The target is a probable thymidylate kinase from Archaea, a member of the enzyme family that phosphorylates dTMP on the way to DNA synthesis. The site takes in its C-terminal helix and the neighbouring strands and loops, a surface that mixes charged and hydrophobic side chains.

Here is the target: MNKEIGGKLIALEGPDGCGKSTQAKLLSEWLESEGYDVKITREPTENPTGKVLRDSLRGKIELPVEAEALLFACDRAVHVSEVIRPGLSEGKIIITERYIHSSLAYQTSRGLSRKWVEEINKSAIDPDFTIFIDVPPRVGFKRVGASRKADVFEQDLELQKKVRESYKKLAEEENSPIIDGTKPPKKVHEKVKNEINPFLHT

And here is our starting design, an 82-residue helical minibinder: SLEERFEEQAGGFSRAVAYLIAQYRRNRDKPEARPEARRRLKGLRRGFLFLVFEAEAEGLSTEEASREFSALEREFERVVSQ

Structure prediction before any mutation:
């Protein structure tokens, strides 16, 4: 039985290996046990736009930095149209692993203008809340390497350092706490629940 | 402990007000920003008051948490009223 709170968009953000997938799953399970209708999604999507991005991240193709940023924005627009907006209209809580702040963090760290990255993403739906989970690059790299082959971004430790600092600045700008992703998953989950719970009332 | 859970939950509500302030500042050019921010604050206030009611029923002291939340509500009104 779903509670009548209307649709909510929650974004999980942080450096690679910070535990976004684990925390999305734990958060979804908790929210469902509380009676909410929940959908987990992620970017890049499984749509054709996301496939091109994944090929670029795996080194199968090479995109100029601006083209890559535009394609992330395009993939996000498709994501909003096909998944996010419909889910919100049905009153679901949508948890997305990566969203607008990933573009701000990664693409400005690669030298693109922040204002330009914001402009090309202007039509995206603002999340109701963004959760920032942090790990040092060394921890994130080790976690990724233990589970699968790291992509081009994940292998670039200097990029990961810049991305981490960008995420910290973004969290400060939003007055969002930065959750320590180095803790055991259950402890991270307790912090995530505590930050989300107030927004269930809005 | 019950006290620790309450303090963590209450802190979450106060941080949520701070988040709304930042979100409003980013979106203040939009005509819907002010009424939406106020609607969301009303929701946070109701949730916080319910949390306080439950804590007091358990015999917990809520004064410090209520002062913190009220201070952020005052800051919210100052920012939104500009």
């Amino acid at each position: 039985m779903n509670k009548e709170i209307g649709g909510k968009l929650i974004a999980l953000e942080g450096p690679d290996g910070c535990g976004k997938s684990t925390q999305a799953k734990l958060l979804s399970e908790w929210l469902e046990s509380e009676g909410y209708d929940v959908k987990i999604t992620r970017e890049p999507t499984e749509n054709p736009t996301g496939k091109v991005l994944r090929d670029s991240l795996r080194g199968k193709i090479e995109l100029p930095v601006e083209a890559e940023a535009l394609l992330f924005a395009c993939d996000r627009a498709v994501h909003v149209s096909e998944v996010i907006r419909p889910g919100l209209s049905e009153g679901k809580i949508i948890i997305t692993e990566r969203y607008i702040h990933s573009s701000l963090a990664y693409q400005t760290s690669r030298g693109l203008s922040r204002k330009w990255v914001e402009e090309i993403n202007k039509s995206a739906i603002d999340p109701d809340f963004t959760i920032f989970i942090d790990v040092p690059p060394r921890v994130g790299f080790k976690r990724v390497g233990a589970s699968r082959k790291a992509d081009v971004f994940e292998q670039d430790l200097e990029l990961q350092k810049k991305v981490r600092e960008s995420y910290k600045k973004l969290a400060e700008e939003e007055n969002s706490p930065i959750i320590d992703g180095t803790k055991p998953p259950k402890k991270v989950h307790e912090k995530v629940k505590n930050e989300i719970n107030p927004f269930l009332h809005t | 402990s019950l006290e620790e859970r309450f303090e963590e939950q209450a802190g979450g509500f106060s941080r949520a007000v701070a988040y709304l302030i930042a979100q409003y500042r980013r979106n203040r050019d939009k005509p819907e920003a002010r009424p939406e921010a106020r609607r969301r604050l009303k929701g946070l206030r109701r949730g916080f008051l319910f949390l306080v009611f439950e804590a007091e029923a358990e015999g917990l002291s809520t004064e410090e948490a209520s002062r913190e939340f009220s201070a952020l509500e005052r800051e919210f009104e100052r920012v939104v009223s500009q």

Every structure and outcome that follows is a model's prediction, and none comes from an experiment.

At the outset, the binder meets the target mainly through its first helix, from E8 to R26, while its second helix contributes R40 and L44. Each step makes substitutions in the running best and is compared with it.

We begin with R15F+L44D, and predicted affinity falls sharply. In the starting design, binder R15 forms a salt bridge with target E195 and leans on P177, while binder L44 rests against target P198 and T202. The variant cannot be placed reliably on the target, so there are no new contacts to read. Losing a charge pair and putting a carboxylate into a hydrophobic contact could each be costly.

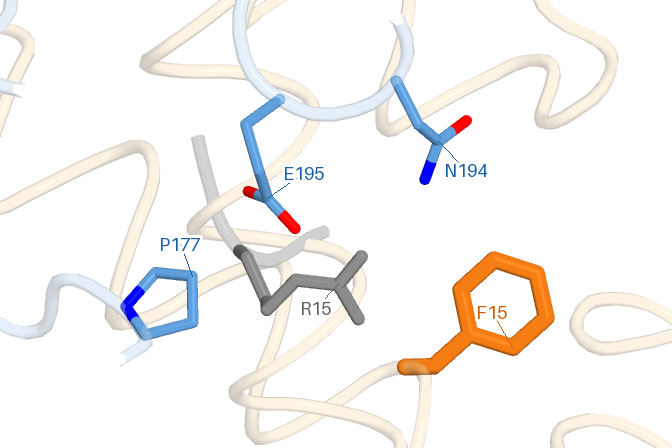
R15F, laid onto the earlier design's pose, with the old side chain in gray, the new one in orange, and target P177, N194 and E195 in blue. Only one of the repeated predictions is pictured each time, with dashes for its possible hydrogen bonds; the discussion ignores those that don't recur across predictions.

Next is Q9E+L44M, which scores below the starting design. Binder position 9 only grazes target N194 with either side chain. At 44, methionine keeps target T202 but trades P198 for F199, and the salt bridge from binder R26 to target E174 disappears. The longer, more flexible side chain may seat the binder differently, though we cannot separate the two substitutions.

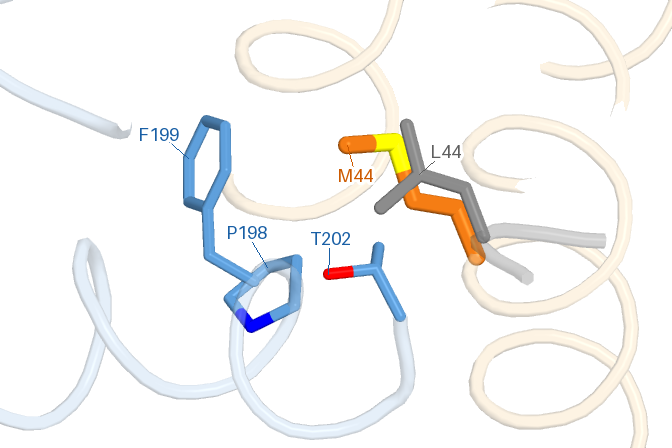
L44M beside target P198, F199 and T202.

R26Y, made alone, underperforms in silico. Near the end of the binder's first helix, the arginine lies against target E174 and pairs with its charge. Tyrosine gives that up and merely brushes target E118, while binder Q23 loses its hydrogen bond to the backbone of target P127. The likely lesson is that this acidic spot suits a positive charge better than an aromatic ring.

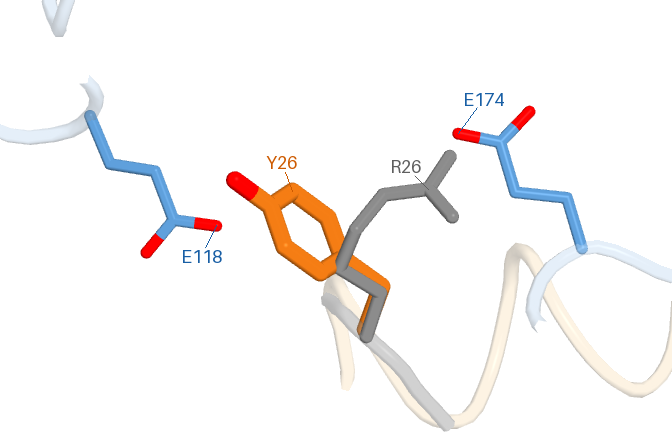
R26Y with target E118 and E174.

With E8N+L20F, predicted binding is reduced. Binder position 8 loses its backbone hydrogen bond with target N194. At 20, where leucine hardly reaches target F199, phenylalanine settles against F199 and T202. Around it, binder Y19 gains a hydrogen bond to the target backbone, but Q23 and R40 lose theirs, and R26 loses its salt bridge. The added packing may come at the expense of these polar contacts.

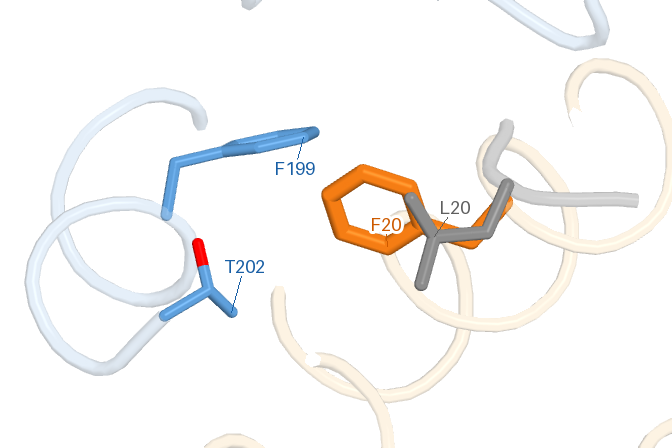
L20F next to target F199 and T202.

Now take F13W+Q23K: predicted affinity rises. Tryptophan offers a larger ring to the same target residues that phenylalanine covers, P198 and H201. Lysine keeps the hydrogen bond to the backbone of target P127 and adds a salt bridge with D126, which binder R26 now pairs with too. Meanwhile, binder Y19 replaces R40 in bonding to the backbone of target D128. The broader ring, the better charge match to this acidic loop, or both could be responsible. This variant becomes the running best.

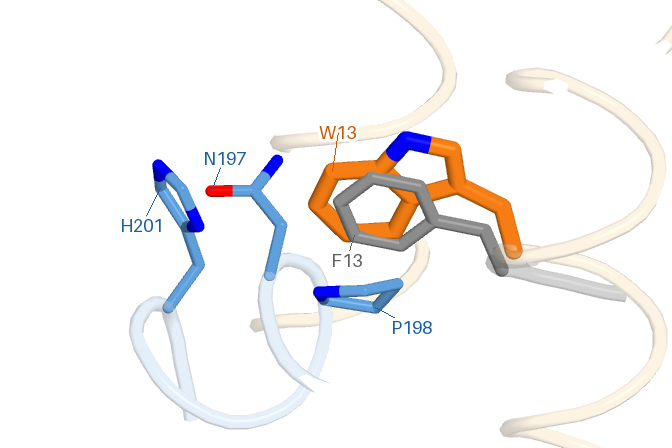
F13W with target N197, P198 and H201.

On that background, E8N+R15Q is predicted to be strongly deleterious. In the running best, binder E8 pairs with target K191 and has a backbone hydrogen bond with N194, while binder R15 pairs with target E195. Neutral amides cannot form those salt bridges, and no dependable bound arrangement emerges. E8N still allowed one earlier, whereas both variants lacking R15 do not. That points toward the arginine, although it is never changed alone.

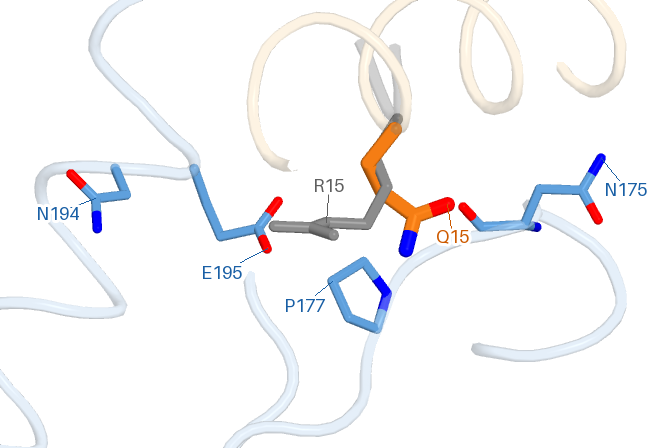
R15Q among target N175, P177, N194 and E195.

S61D leaves predicted binding essentially unchanged. This binder loop position has no lasting contact with the target before or after. The hydrogen bond from binder Y19 to target D128 drops out at no apparent cost, and we keep the running best.

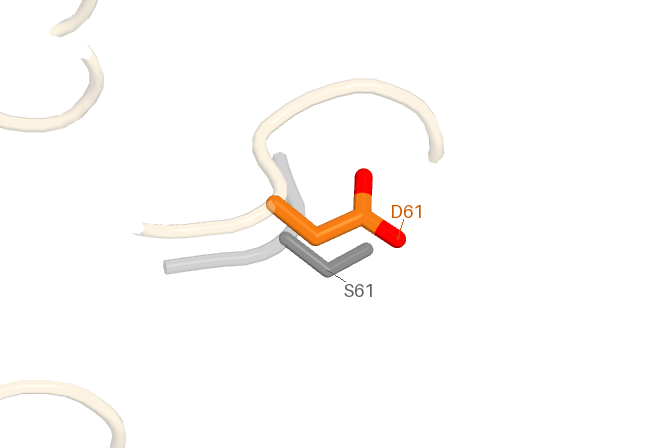
S61D, with no target residue near enough to draw.

E8R+A18D scores far below the running best. Binder position 8 retains its backbone hydrogen bond with target N194, and position 18 retains its backbone hydrogen bond and packing with target N175. But the salt bridge to target K191 is gone, and the binder shifts on the surface. Repulsion is plausible for either substitution: arginine replaces the partner of a lysine, and aspartate arrives beside an acidic stretch that includes target E174.

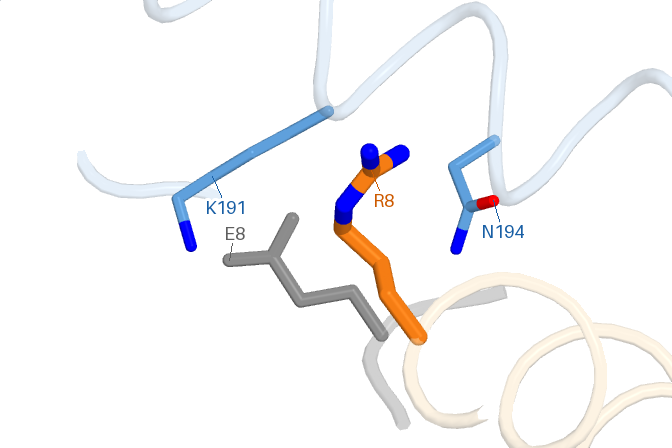
E8R with target K191 and N194.

Then comes G12A, and predicted binding is improved. Glycine, in the binder's first helix, only skims target N194, E195 and P198, whereas alanine fits against N194 and E195. Its methyl group probably fills a small gap, and alanine also favors a helix more than glycine does. The bond from binder Y19 to target D128 is lost here too, so it appears dispensable. G12A is carried forward alongside F13W+Q23K.

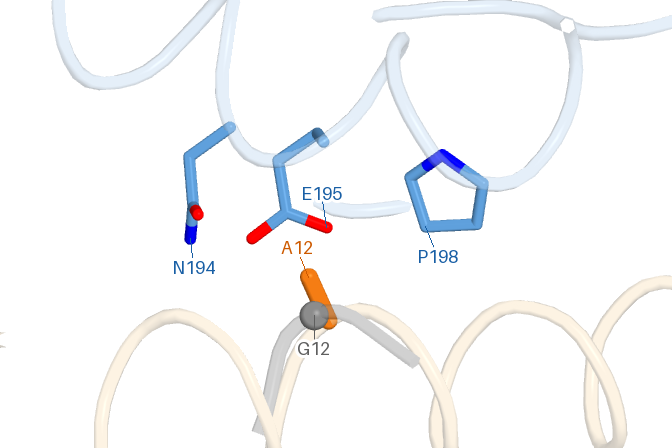
G12A beside target N194, E195 and P198.

R45Q is predicted to be neutral. Although it directly follows L44 in the binder's second helix, neither arginine nor glutamine engages the target consistently, and the substitution is not kept.

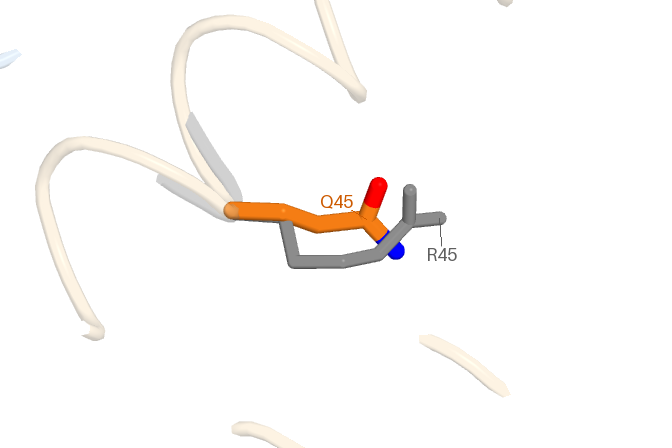
R45Q, with no target residue within drawing distance.

One position back, L44H lowers predicted affinity. Histidine touches the same target residues as leucine, P198 and T202, but binder R40 comes away from T202 and binder E8 loses its backbone hydrogen bond with target N194. This step isolates position 44, and suggests that a flat, more polar ring fits there less well than a branched hydrocarbon.

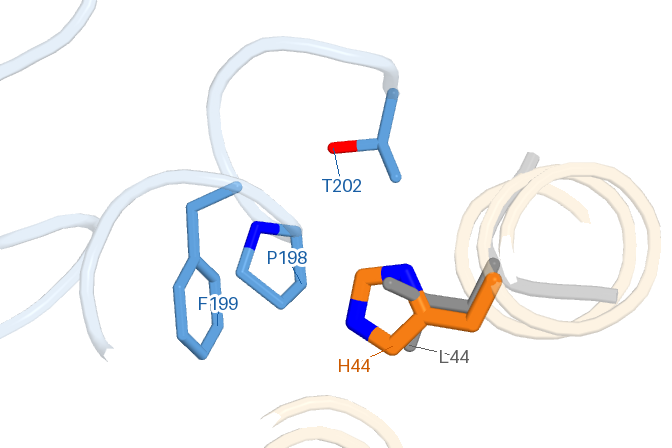
L44H with target P198, F199 and T202.

E58L+S61D scores about level with the running best, which stays in place. These positions, in the binder's second helix and the following loop, have no stable target contact in either form, which probably explains why moving a negative charge between them matters so little.

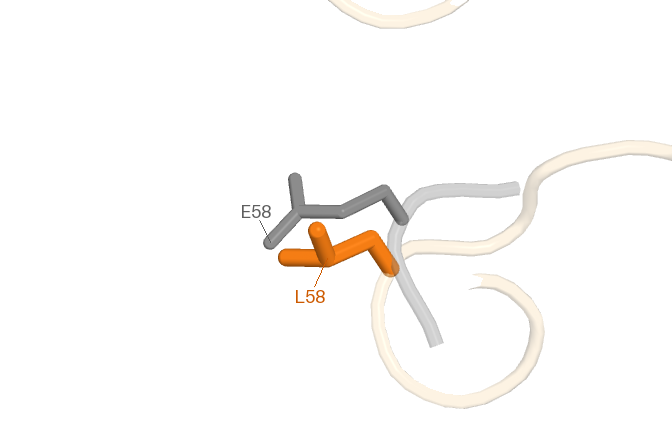
E58L, with no target residue close enough to show.

For G43A+L44R, predicted binding is greatly reduced. In the binder's second helix, position 43 goes from a glancing contact with target H201 to resting on T202. Arginine at 44 leaves target P198 and T202 for F199, and binder R40 also loses T202. Binder Y19 regains its bond to target D128, without rescuing the design. A charge on this largely nonpolar patch is a reasonable suspect, but crowding by the new methyl group could contribute.

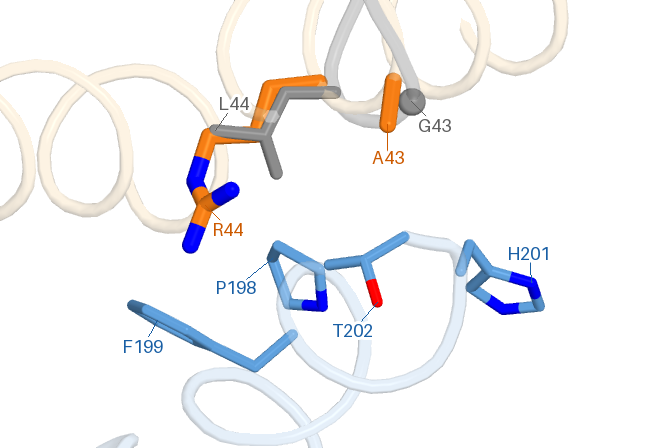
G43A+L44R with target P198, F199, H201 and T202.

S66R makes no appreciable difference in silico and is set aside. The position lies in the binder's third helix, and even the long arginine finds no regular partner on the target.

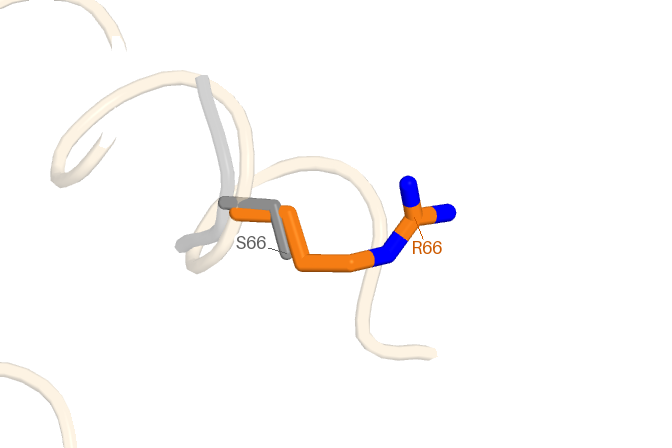
S66R, with no target residue in drawing range.

With E3Q, predicted affinity holds roughly steady. This residue sits at the start of the binder's first helix, ahead of the stretch that meets the target, and makes no persistent contact whether charged or neutral. The glutamate stays.

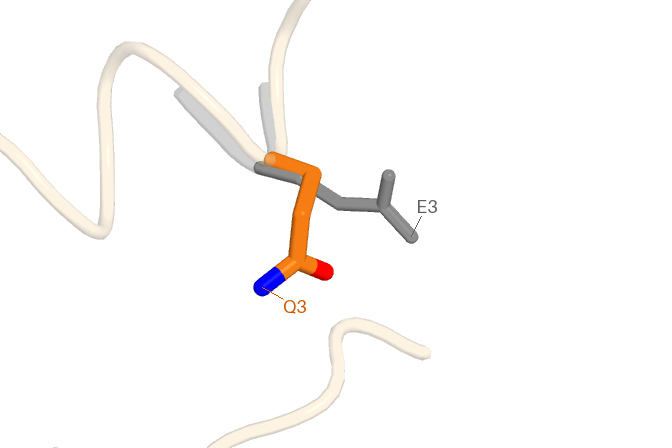
E3Q, with no target residue near enough to appear.

E64D scores much the same as the running best and is not adopted. It shortens an acidic side chain in the binder's third helix, and neither version takes a steady part in the interface.

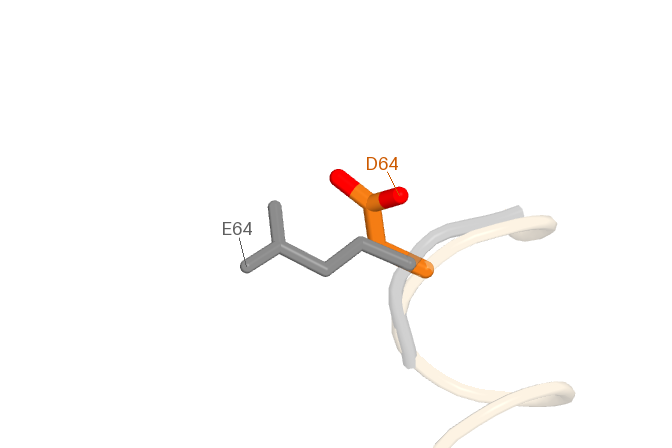
E64D, with the target too distant to draw.

D29E+T62V is predicted to be neutral as well, so the running best stands. One substitution lengthens an acid and the other swaps a hydroxyl for a methyl, both at binder loop positions without sustained target contact before or after.

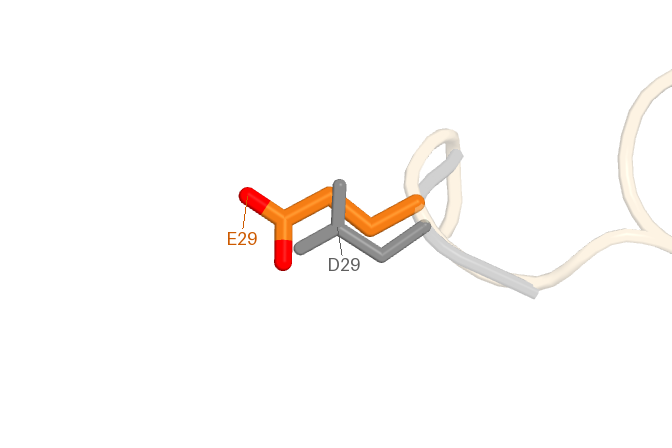
D29E from D29E+T62V, with no target residue close enough to draw.

D29E by itself leaves predicted binding about unchanged and is not kept. Again neither acid holds on to the target, and the result argues against two opposing effects having cancelled in the previous step.

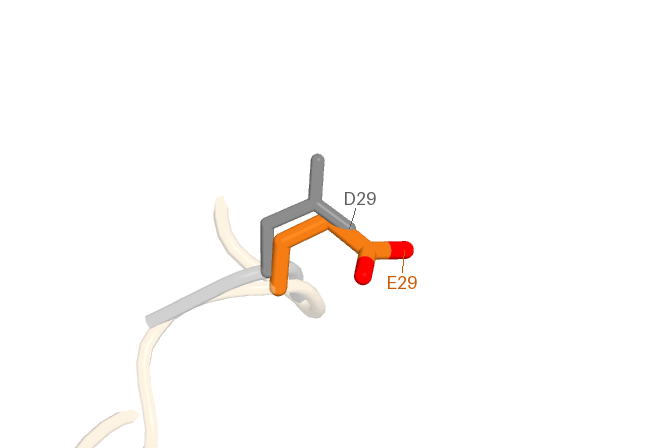
D29E alone, with no target residue near enough to show.

The best design overall is therefore G12A+F13W+Q23K, which outperforms the starting design in silico and has a confidently predicted interface.

Its sequence is: SLEERFEEQAGAWSRAVAYLIAKYRRNRDKPEARPEARRRLKGLRRGFLFLVFEAEAEGLSTEEASREFSALEREFERVVSQ

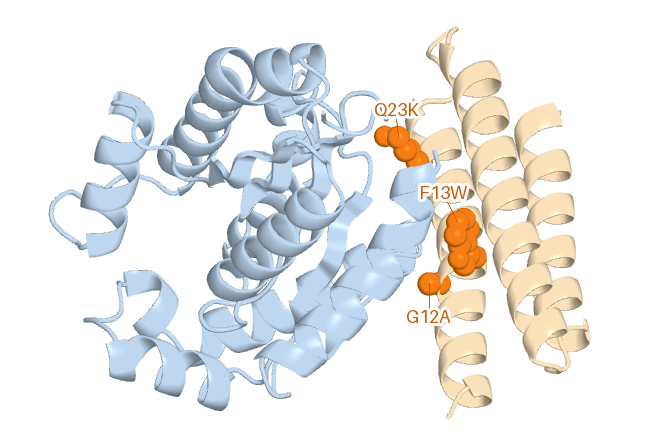
The whole final complex, with the target in pale blue, the binder in pale orange, and the side chains that differ from the start as orange spheres.

So what does this target want from a binder? The predictions favor a helix with a nonpolar middle and complementary charges toward each end. In the middle, binder W13 covers target P198 and H201, and binder Y19 lies among target D128, F129, E174, S176 and F199. Alanines at binder positions 12, 16, 18 and 22 fit close against the surface, with the direct evidence coming from position 12, where alanine scores above glycine.

At one end, the favored arrangement pairs binder E8 and R15 with target K191 and E195. At the other, binder K23 and R26 meet target D126, R26 also reaches target E174, and binder N27 adds a hydrogen bond to D126. Remember that W13 and K23 arrive together, so their separate worth is unknown. From the second helix, binder R40 pairs with target D128, and position 44 is best served, among the residues tried, by leucine against target P198 and T202.

The predictions disfavor replacing R26 with tyrosine or L44 with histidine. On the less direct evidence of paired substitutions, they also argue against removing or reversing the charges at 8 and 15, placing a charge at 18 or 44, and adding bulk at 20 or 43. The substitutions tried away from the interface change little, so what the predictions reward is close fit and matched charge on the face that meets the target.